# Interface edits in a nanobody against a heavy-metal-associated domain

The starting design was a 116-residue nanobody that sat with all three CDR loops against a heavy-metal-associated domain-containing protein from Bacteriovoracaceae.

Target sequence: MNKMVLVLSLIFSQSIFAAGKIDITVKGMVCSFCSQGITKKFKEEGVKDVKVDLTNHLVSLELADNQKLDNARIETILKDSGYGVEKIEIK

Starting design: EVQLVESGGGLVQAGGSLRLSCAASGSIAEAGQAGWYRQAPGKQRVVVASIFRGGETYYSNSVKGRFTISRDNAKNTVYLQMNSLKPEDTAVYYCWLFSVEDEDYWGQGTQVTVSS

This is the structural model for those sequences.
């Protein structure tokens, strides 16, 4: 077995875990139905899963395999929907 | 920096209607949301209705089908048409404006009293 093949396998596995999750602190989440609208918008973008924590105003995205979703697009989705973005963290 | 002034509150009999107006001192076209909250005696201030930048609306379950939120961006004014009023709608009604870039803005409130 080639050592380079083994190293490539490990790198791909780590990249999948590192690239799959994004946490967003959102401004303007003032009602429980706000979470449904936000969830719908990110699901339409193809995100695998969306969790909304109304207490901490936190939206957690689990990206689909090989999905790319940059900060500028996240900001556009939320701001066009009438929300603000305080912080975006890639996990 | 934006001032909000509510008007249109008052005393009305159950089953009646009122239209609240909220005049803003600046443009509302760029706001992410505009809305109405209310606070009944001894209770928390809660959302009644919100209108989003894209025109989508939200209503609390207690007012859905009876209240209508709207806005006129040219007049920088937000409205709440309140129909089929009930004594449970008695509260101070507050206008609210959310800027996606700035702080929230609140009006001073207007009293709505619904008598049976």
């Amino acid at each position: 077995m080639n050592k380079m093949v083994l190293v490539l396998s490990l790198i791909f596995s780590q990249s999948i875990f590192a690239a799959g999750k994004i946490d967003i602190t959102v401004k303007g989440m003032v009602c429980s139905f706000c979470s449904q609208g936000i969830t719908k918008k990110f699901k339409e973008e193809g995100v695998k899963d969306v969790k909304v924590d109304l207490t901490n105003h936190l939206v957690s995205l689990e990206l689909a395999d090989n999905q790319k979703l940059d900060n500028a697009r996240i900001e556009t989705i939320l701001k066009d929907s009438g929300y603000g973005v305080e912080k975006i963290e890639i996990k | 920096e934006v001032q909000l002034v509510e008007s249109g509150g008052g005393l009305v009999q159950a089953g009646g209607s009122l239209r609240l107006s909220c005049a803003a001192s600046g443009s509302i076209a760029e706001a992410g949301q505009a809305g109405w909250y209310r606070q009944a005696p001894g209770k928390q201030r809660v959302v009644v209705a919100s209108i989003f930048r894209g025109g989508e609306t939200y209503y609390s379950n207690s007012v859905k089908g009876r209240f209508t939120i709207s806005r006129d961006n040219a007049k920088n004014t937000v409205y709440l048409q309140m129909n089929s009023l009930k004594p449970e709608d008695t509260a101070v009604y507050y206008c609210w404006l959310f800027s996606v870039e700035d702080e929230d803005y609140w009006g001073q409130g207007t009293q709505v009293t619904v008598s049976s």

All structures and binding outcomes here came from computation, not experiment. Residues are numbered sequentially along each chain, without an antibody scheme.

In CDR1, Gln33 hydrogen-bonded to the backbones of target Gly28 and Gly82. In CDR2, Phe52 rested on target Tyr83, Arg53 hydrogen-bonded to the target Lys79 backbone, and Tyr58 lay against target Cys31 and Phe33. In CDR3, Trp96 met target Val30, Phe98 and Val100 together covered target Lys27, Gly28, Gly82 and Tyr83, and Glu101 formed a salt bridge with target Lys79.

Each step edited the baseline, the best design so far, and only predicted gains were carried forward.

## Step 1: Q33Y+V100M

Q33Y+V100M gave a poorer predicted binder, with no reliable placement on the target. Tyrosine probably could not reproduce the Gln33 amide's hydrogen bonds to the target backbone, although the longer methionine may also have fitted badly against target Gly82 and Tyr83.

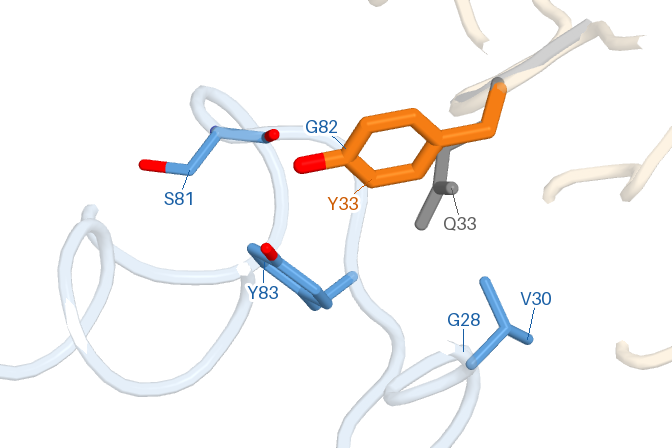
Q33Y, overlaid on the earlier pose, with the old side chain gray, the new one orange, and target residues including Gly28 and Gly82 blue. Dashes in these pictures mark polar contacts in a single prediction; the description keeps to bonds found in a majority of the models.

## Step 2: G32L+D102N

G32L+D102N left predicted binding about the same. In CDR1, Leu32 settled on target Gly82, which glycine had only grazed. In CDR3, Asp102 had lacked a steady partner, whereas Asn102 made a backbone hydrogen bond to target Lys27 and touched target Gly84. The added contacts brought no evident benefit.

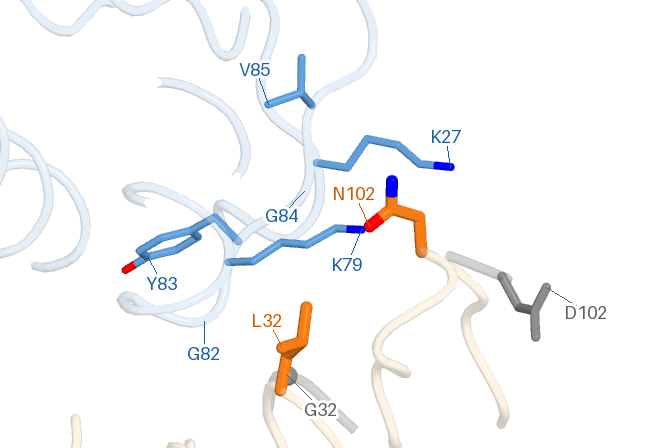
G32L+D102N near target Lys27, Gly82 and Gly84.

## Step 3: G32V

G32V was predicted to destabilize the complex. Gly32 had brushed target Gly82, and the variant could not be placed with confidence. Valine branches at its beta carbon, which may have crowded or strained CDR1.

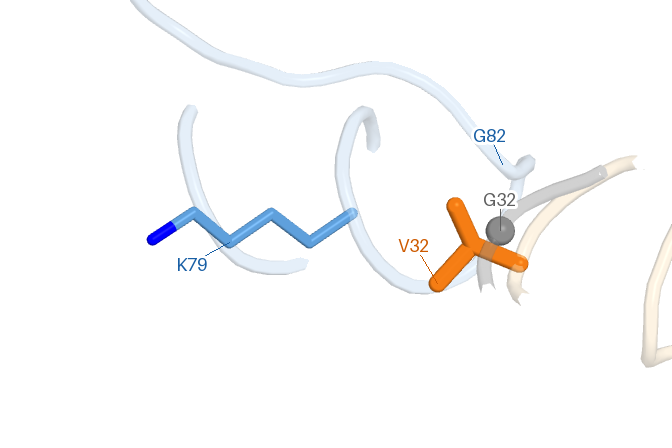
G32V beside target Lys79 and Gly82.

## Step 4: Y58S

Y58S made little predicted difference. Serine kept the contact with target Phe33 but lost that with target Cys31, suggesting that the binder's aromatic ring contributed little in this pose.

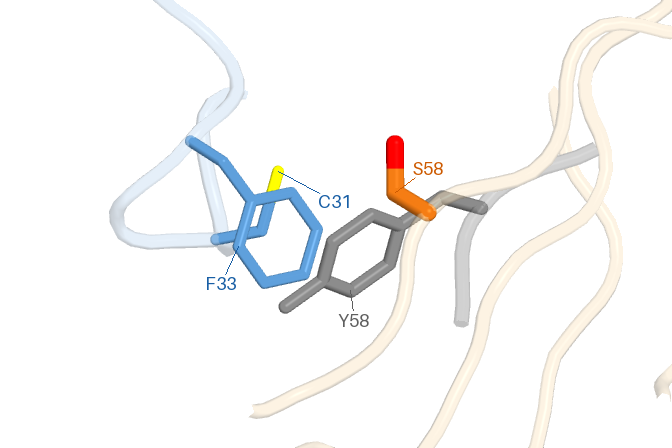
Y58S with target Cys31 and Phe33.

## Step 5: V100I

The V100I variant was expected to bind about as well as the baseline. Isoleucine, one carbon larger, preserved the packing against target Gly82 and Tyr83, and a new backbone hydrogen bond to target Lys27 gave no clear advantage.

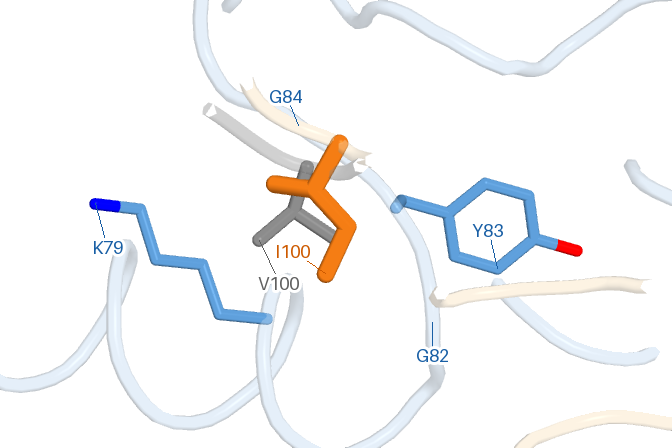
V100I near target Gly82 and Tyr83.

## Step 6: F52L+F98L

F52L+F98L was a predicted loss. Both phenylalanines had leaned on target Tyr83, and without them the binding pose became uncertain. Two smaller aliphatic side chains may have left that ring poorly covered.

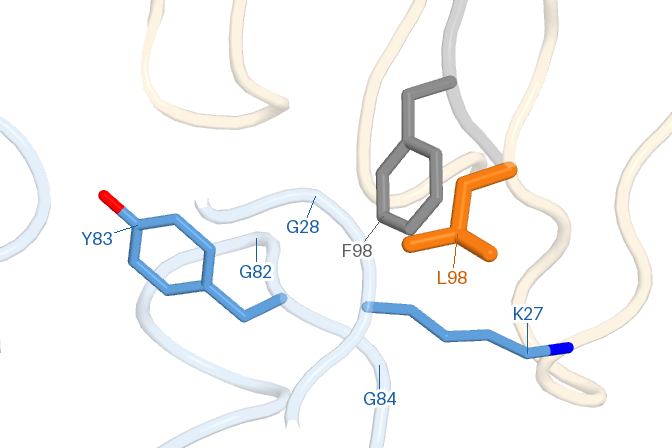
F98L with target Lys27, Gly28 and Tyr83.

## Step 7: F52Y+V100L

With F52Y+V100L, the nanobody was predicted to bind more weakly. Both original residues had contacted target Tyr83, and no dependable pose emerged after the edits. The added hydroxyl or the altered branching could have disturbed the fit.

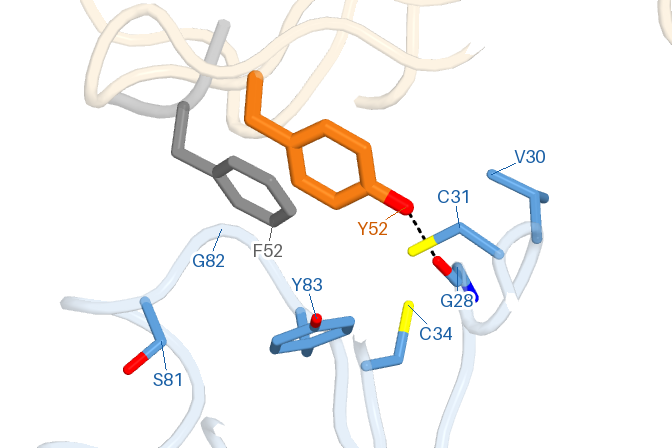
F52Y among target Gly28, Ser81, Gly82 and Tyr83.

## Step 8: Y59F+F98L

Y59F+F98L was predicted to be roughly neutral. CDR2 position 59 had no steady contact before or after. Leu98 held target Lys27 and Tyr83 while Trp96 took over target Gly28, and Asp102 gained bonds to target Lys27 and Lys79. This tolerance suggested that the loss in step 6 came from F52L or from removing both rings.

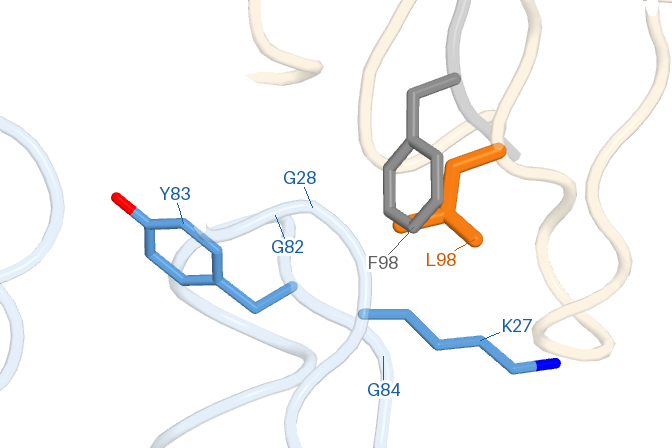
F98L beside target Lys27, Gly28 and Tyr83.

## Step 9: G32L+W96T

The G32L+W96T variant was expected to be a weaker binder, and its placement was unresolved. Since Leu32 had been tolerated in step 2, the likelier cause was losing the large Trp96 ring, which had rested on target Val30.

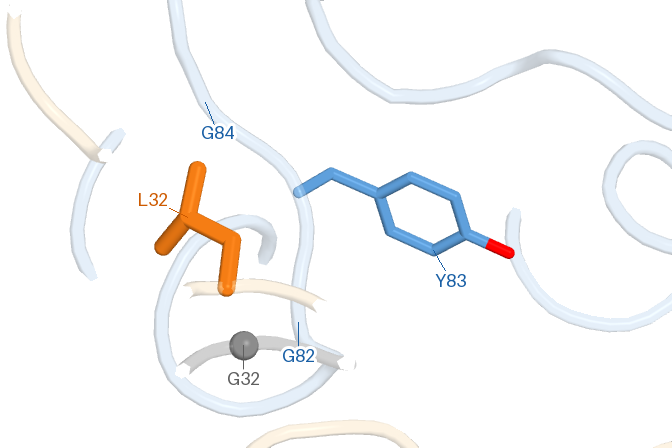
G32L near target Gly82, Tyr83 and Gly84.

## Step 10: F98L+D102N

F98L+D102N was a predicted gain and became the baseline. Leu98 retained target Lys27 and Tyr83. Unlike the unengaged aspartate, Asn102 made hydrogen bonds involving backbone atoms with target Lys27 and Val85, and nestled against target Lys79 and Gly84. Elsewhere, Arg53 reached the target Asp80 backbone, and Tyr58 replaced Trp96 on target Val30. Each edit had appeared in a neutral pair, so the benefit may have required both.

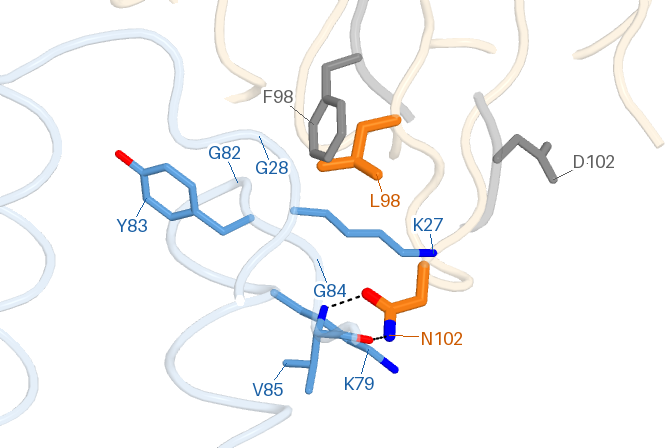
F98L+D102N with target Lys27, Tyr83, Gly84 and Val85.

## Step 11: G32A

G32A was predicted to stabilize the complex and was kept. The new methyl group turned a glancing contact with target Gly82 into packing. The pose shifted, bringing Tyr58 onto target Cys34 and breaking the hydrogen bonds from Arg53 to target Lys79 and Asp80. Alanine plausibly filled space over the target glycine without valine's branching.

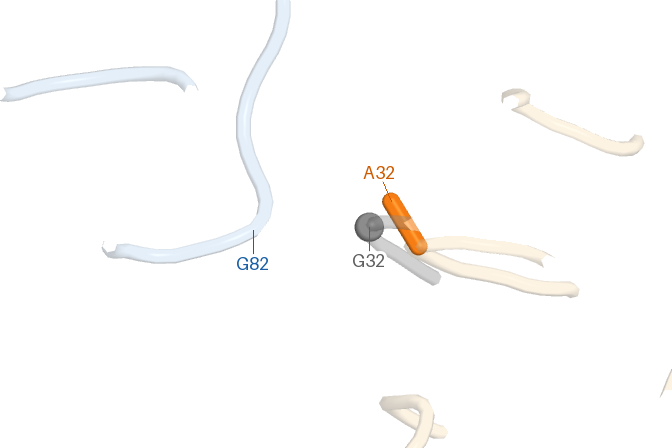
G32A next to target Gly82.

## Step 12: Y59V+V100P

Y59V+V100P produced a better predicted binder and was carried forward. Both positions remained marginal, with Val59 skimming target Val30 and Cys31, and Pro100 skimming target Lys79. New hydrogen bonds instead linked framework Tyr37 to target Gly28, and framework Gln44 to target Thr55 and Asn56. Proline may have stiffened CDR3, but the edited residues' own contacts did not explain the result.

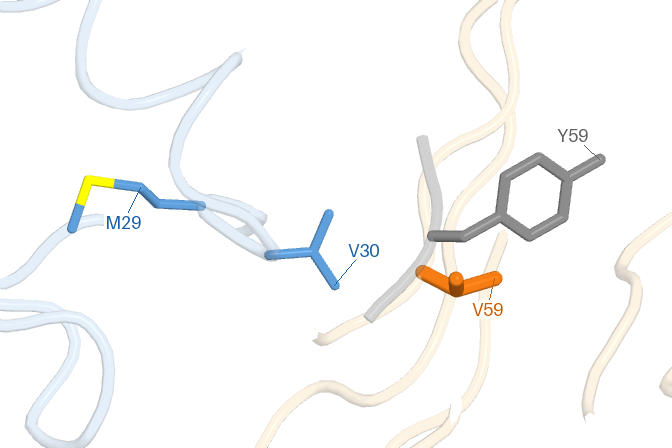
Y59V near target Met29 and Val30.

## Step 13: F52R

The F52R variant was predicted to bind more weakly. Arginine hydrogen-bonded to target Tyr83 and the target Ser81 backbone, but gave up phenylalanine's packing on target Gly82. The framework hydrogen bonds also disappeared, and the new polar contacts apparently did not compensate.

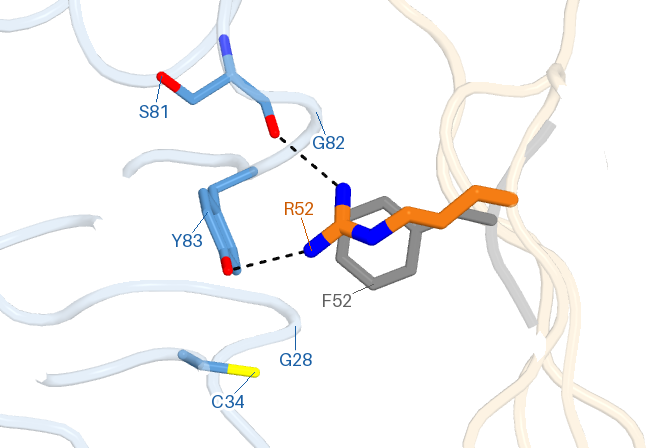
F52R with target Ser81, Gly82 and Tyr83.

## Step 14: A32L+F52R

The A32L+F52R variant was predicted to bind more tightly and became the baseline. In a shifted pose, Leu32 reached target Lys79 as well as Gly82. Arg52 bonded to target Ser81 and Tyr83 while preserving the packing on Gly82, and Arg53 regained the target Lys79 backbone, though the framework hydrogen bonds were lost. Only A32L distinguished this variant from step 13, so leucine seemed to support a pose that suited both arginines.

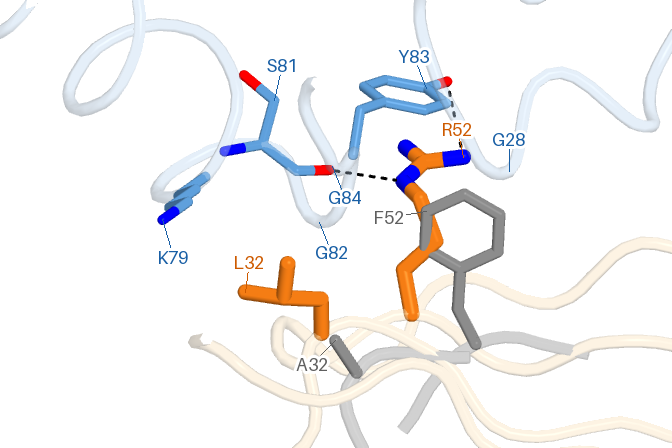
A32L+F52R around target Lys79, Ser81, Gly82 and Tyr83.

## Step 15: L32K+N102Y

L32K+N102Y caused a large predicted loss and left no trustworthy pose. Lysine put a positive charge where Leu32 had touched target Lys79, while bulky tyrosine replaced the small amide at target Gly84 and Val85. Repulsion, crowding or both could have been responsible.

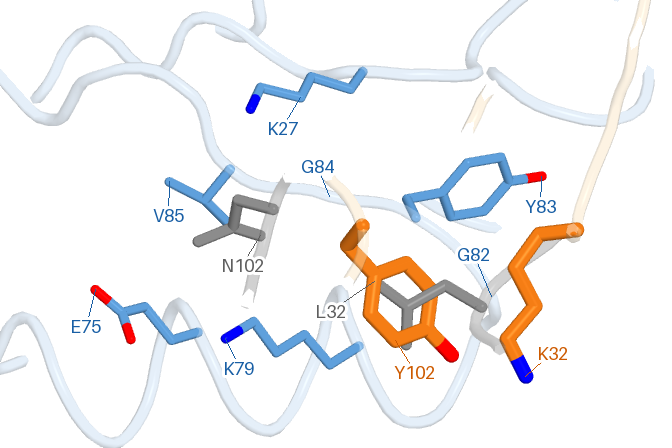
L32K+N102Y near target Lys27, Lys79, Gly82 and Val85.

## Step 16: R52L

R52L yielded a poorer predicted binder. Leucine still lay against target Gly82 and Tyr83 but could not hydrogen-bond to target Ser81 or Tyr83. In this pose, arginine's polar tip therefore appeared to add something beyond packing.

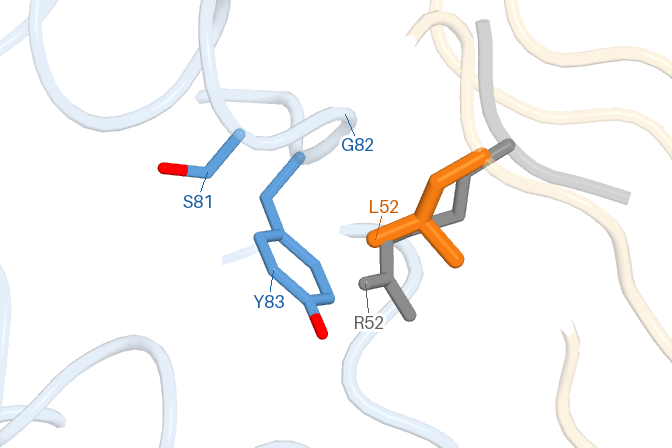
R52L beside target Ser81, Gly82 and Tyr83.

## Step 17: R53E

The R53E variant was expected to be a much weaker binder. Arg53 had bonded to the target Lys79 backbone and touched target Gly82, whereas glutamate found no steady partner. Pro100 also lost a backbone hydrogen bond to target Lys79. A carboxylate cannot donate a hydrogen bond to a backbone carbonyl, which probably made it unsuitable despite the nearby lysine.

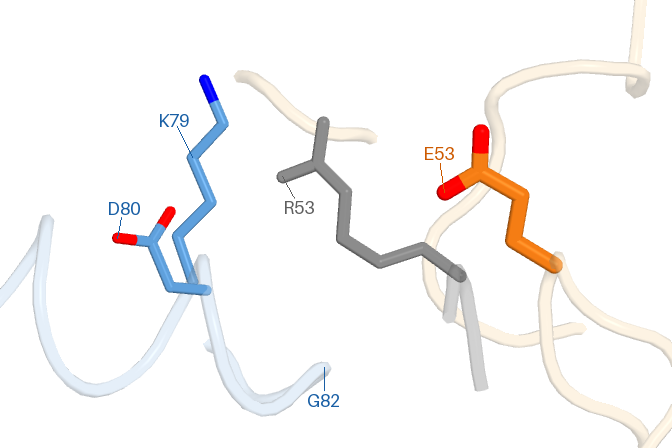
R53E with target Lys79, Asp80 and Gly82.

## Step 18: L32I+R52K

L32I+R52K was predicted to destabilize the complex greatly. Lys52 reproduced arginine's contacts, and Ile32 kept leucine's while adding target Tyr83, so these contacts did not explain the loss. However, Arg53 let go of target Lys79 and Gly82. Beta branching at position 32 may again have been unfavorable, but neither edit was tested alone.

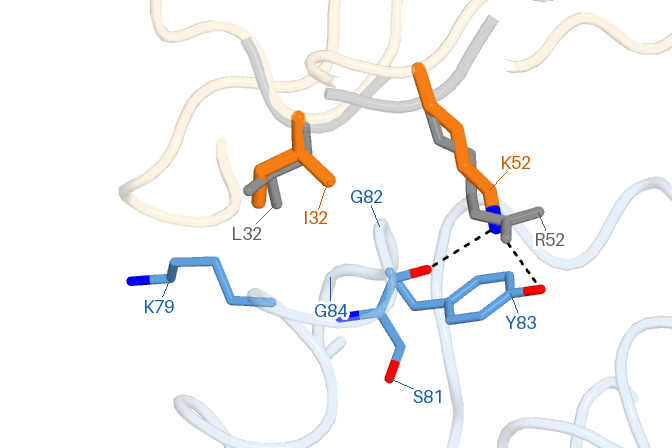
L32I+R52K near target Lys79, Ser81, Gly82 and Tyr83.

## The final design and what the predictions favor

The best design came from step 14 and was predicted to bind far more tightly than the start, with a confidently modelled interface. It carried G32L+F52R+Y59V+F98L+V100P+D102N.

Final design: EVQLVESGGGLVQAGGSLRLSCAASGSIAEALQAGWYRQAPGKQRVVVASIRRGGETYVSNSVKGRFTISRDNAKNTVYLQMNSLKPEDTAVYYCWLLSPENEDYWGQGTQVTVSS

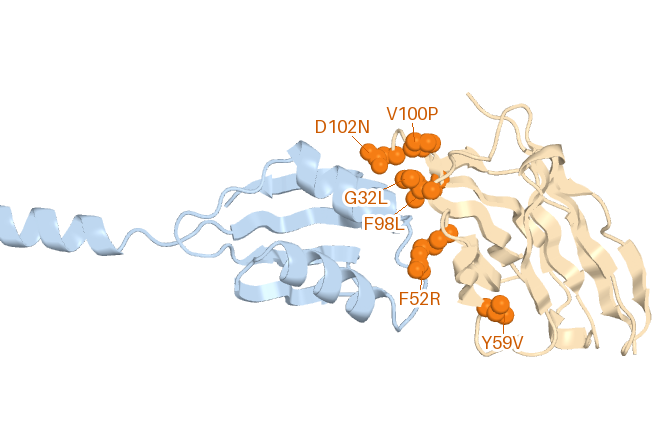
The final complex, with the target pale blue, the binder pale orange, and side chains that differ from the start as orange spheres.

The predictions favor a binder that covers the target from Lys79 to Val85, along with Lys27 and Gly28, and supplies hydrogen bonds to its backbone. On the binder, that means amides at positions 33 and 102 and arginine at 53. Position 32 suits alanine or leucine, nonpolar residues without beta branching. Arginine at 52 was favored alongside Leu32, but not alongside Ala32. Trp96, Leu98 and Pro100 complete the CDR3 surface, with Asp104 forming a salt bridge to target Lys27, while position 58 tolerated serine in the starting pose.

The predictions argue most directly against glutamate at binder position 53, valine at 32 and leucine in place of Arg52. Paired edits also cast doubt on tyrosine at 33 or 102, lysine or isoleucine at 32, and a small residue at 96. Even conservative swaps at 32 and 52 are best assessed together, with attention to whether Arg53 still reaches the target backbone.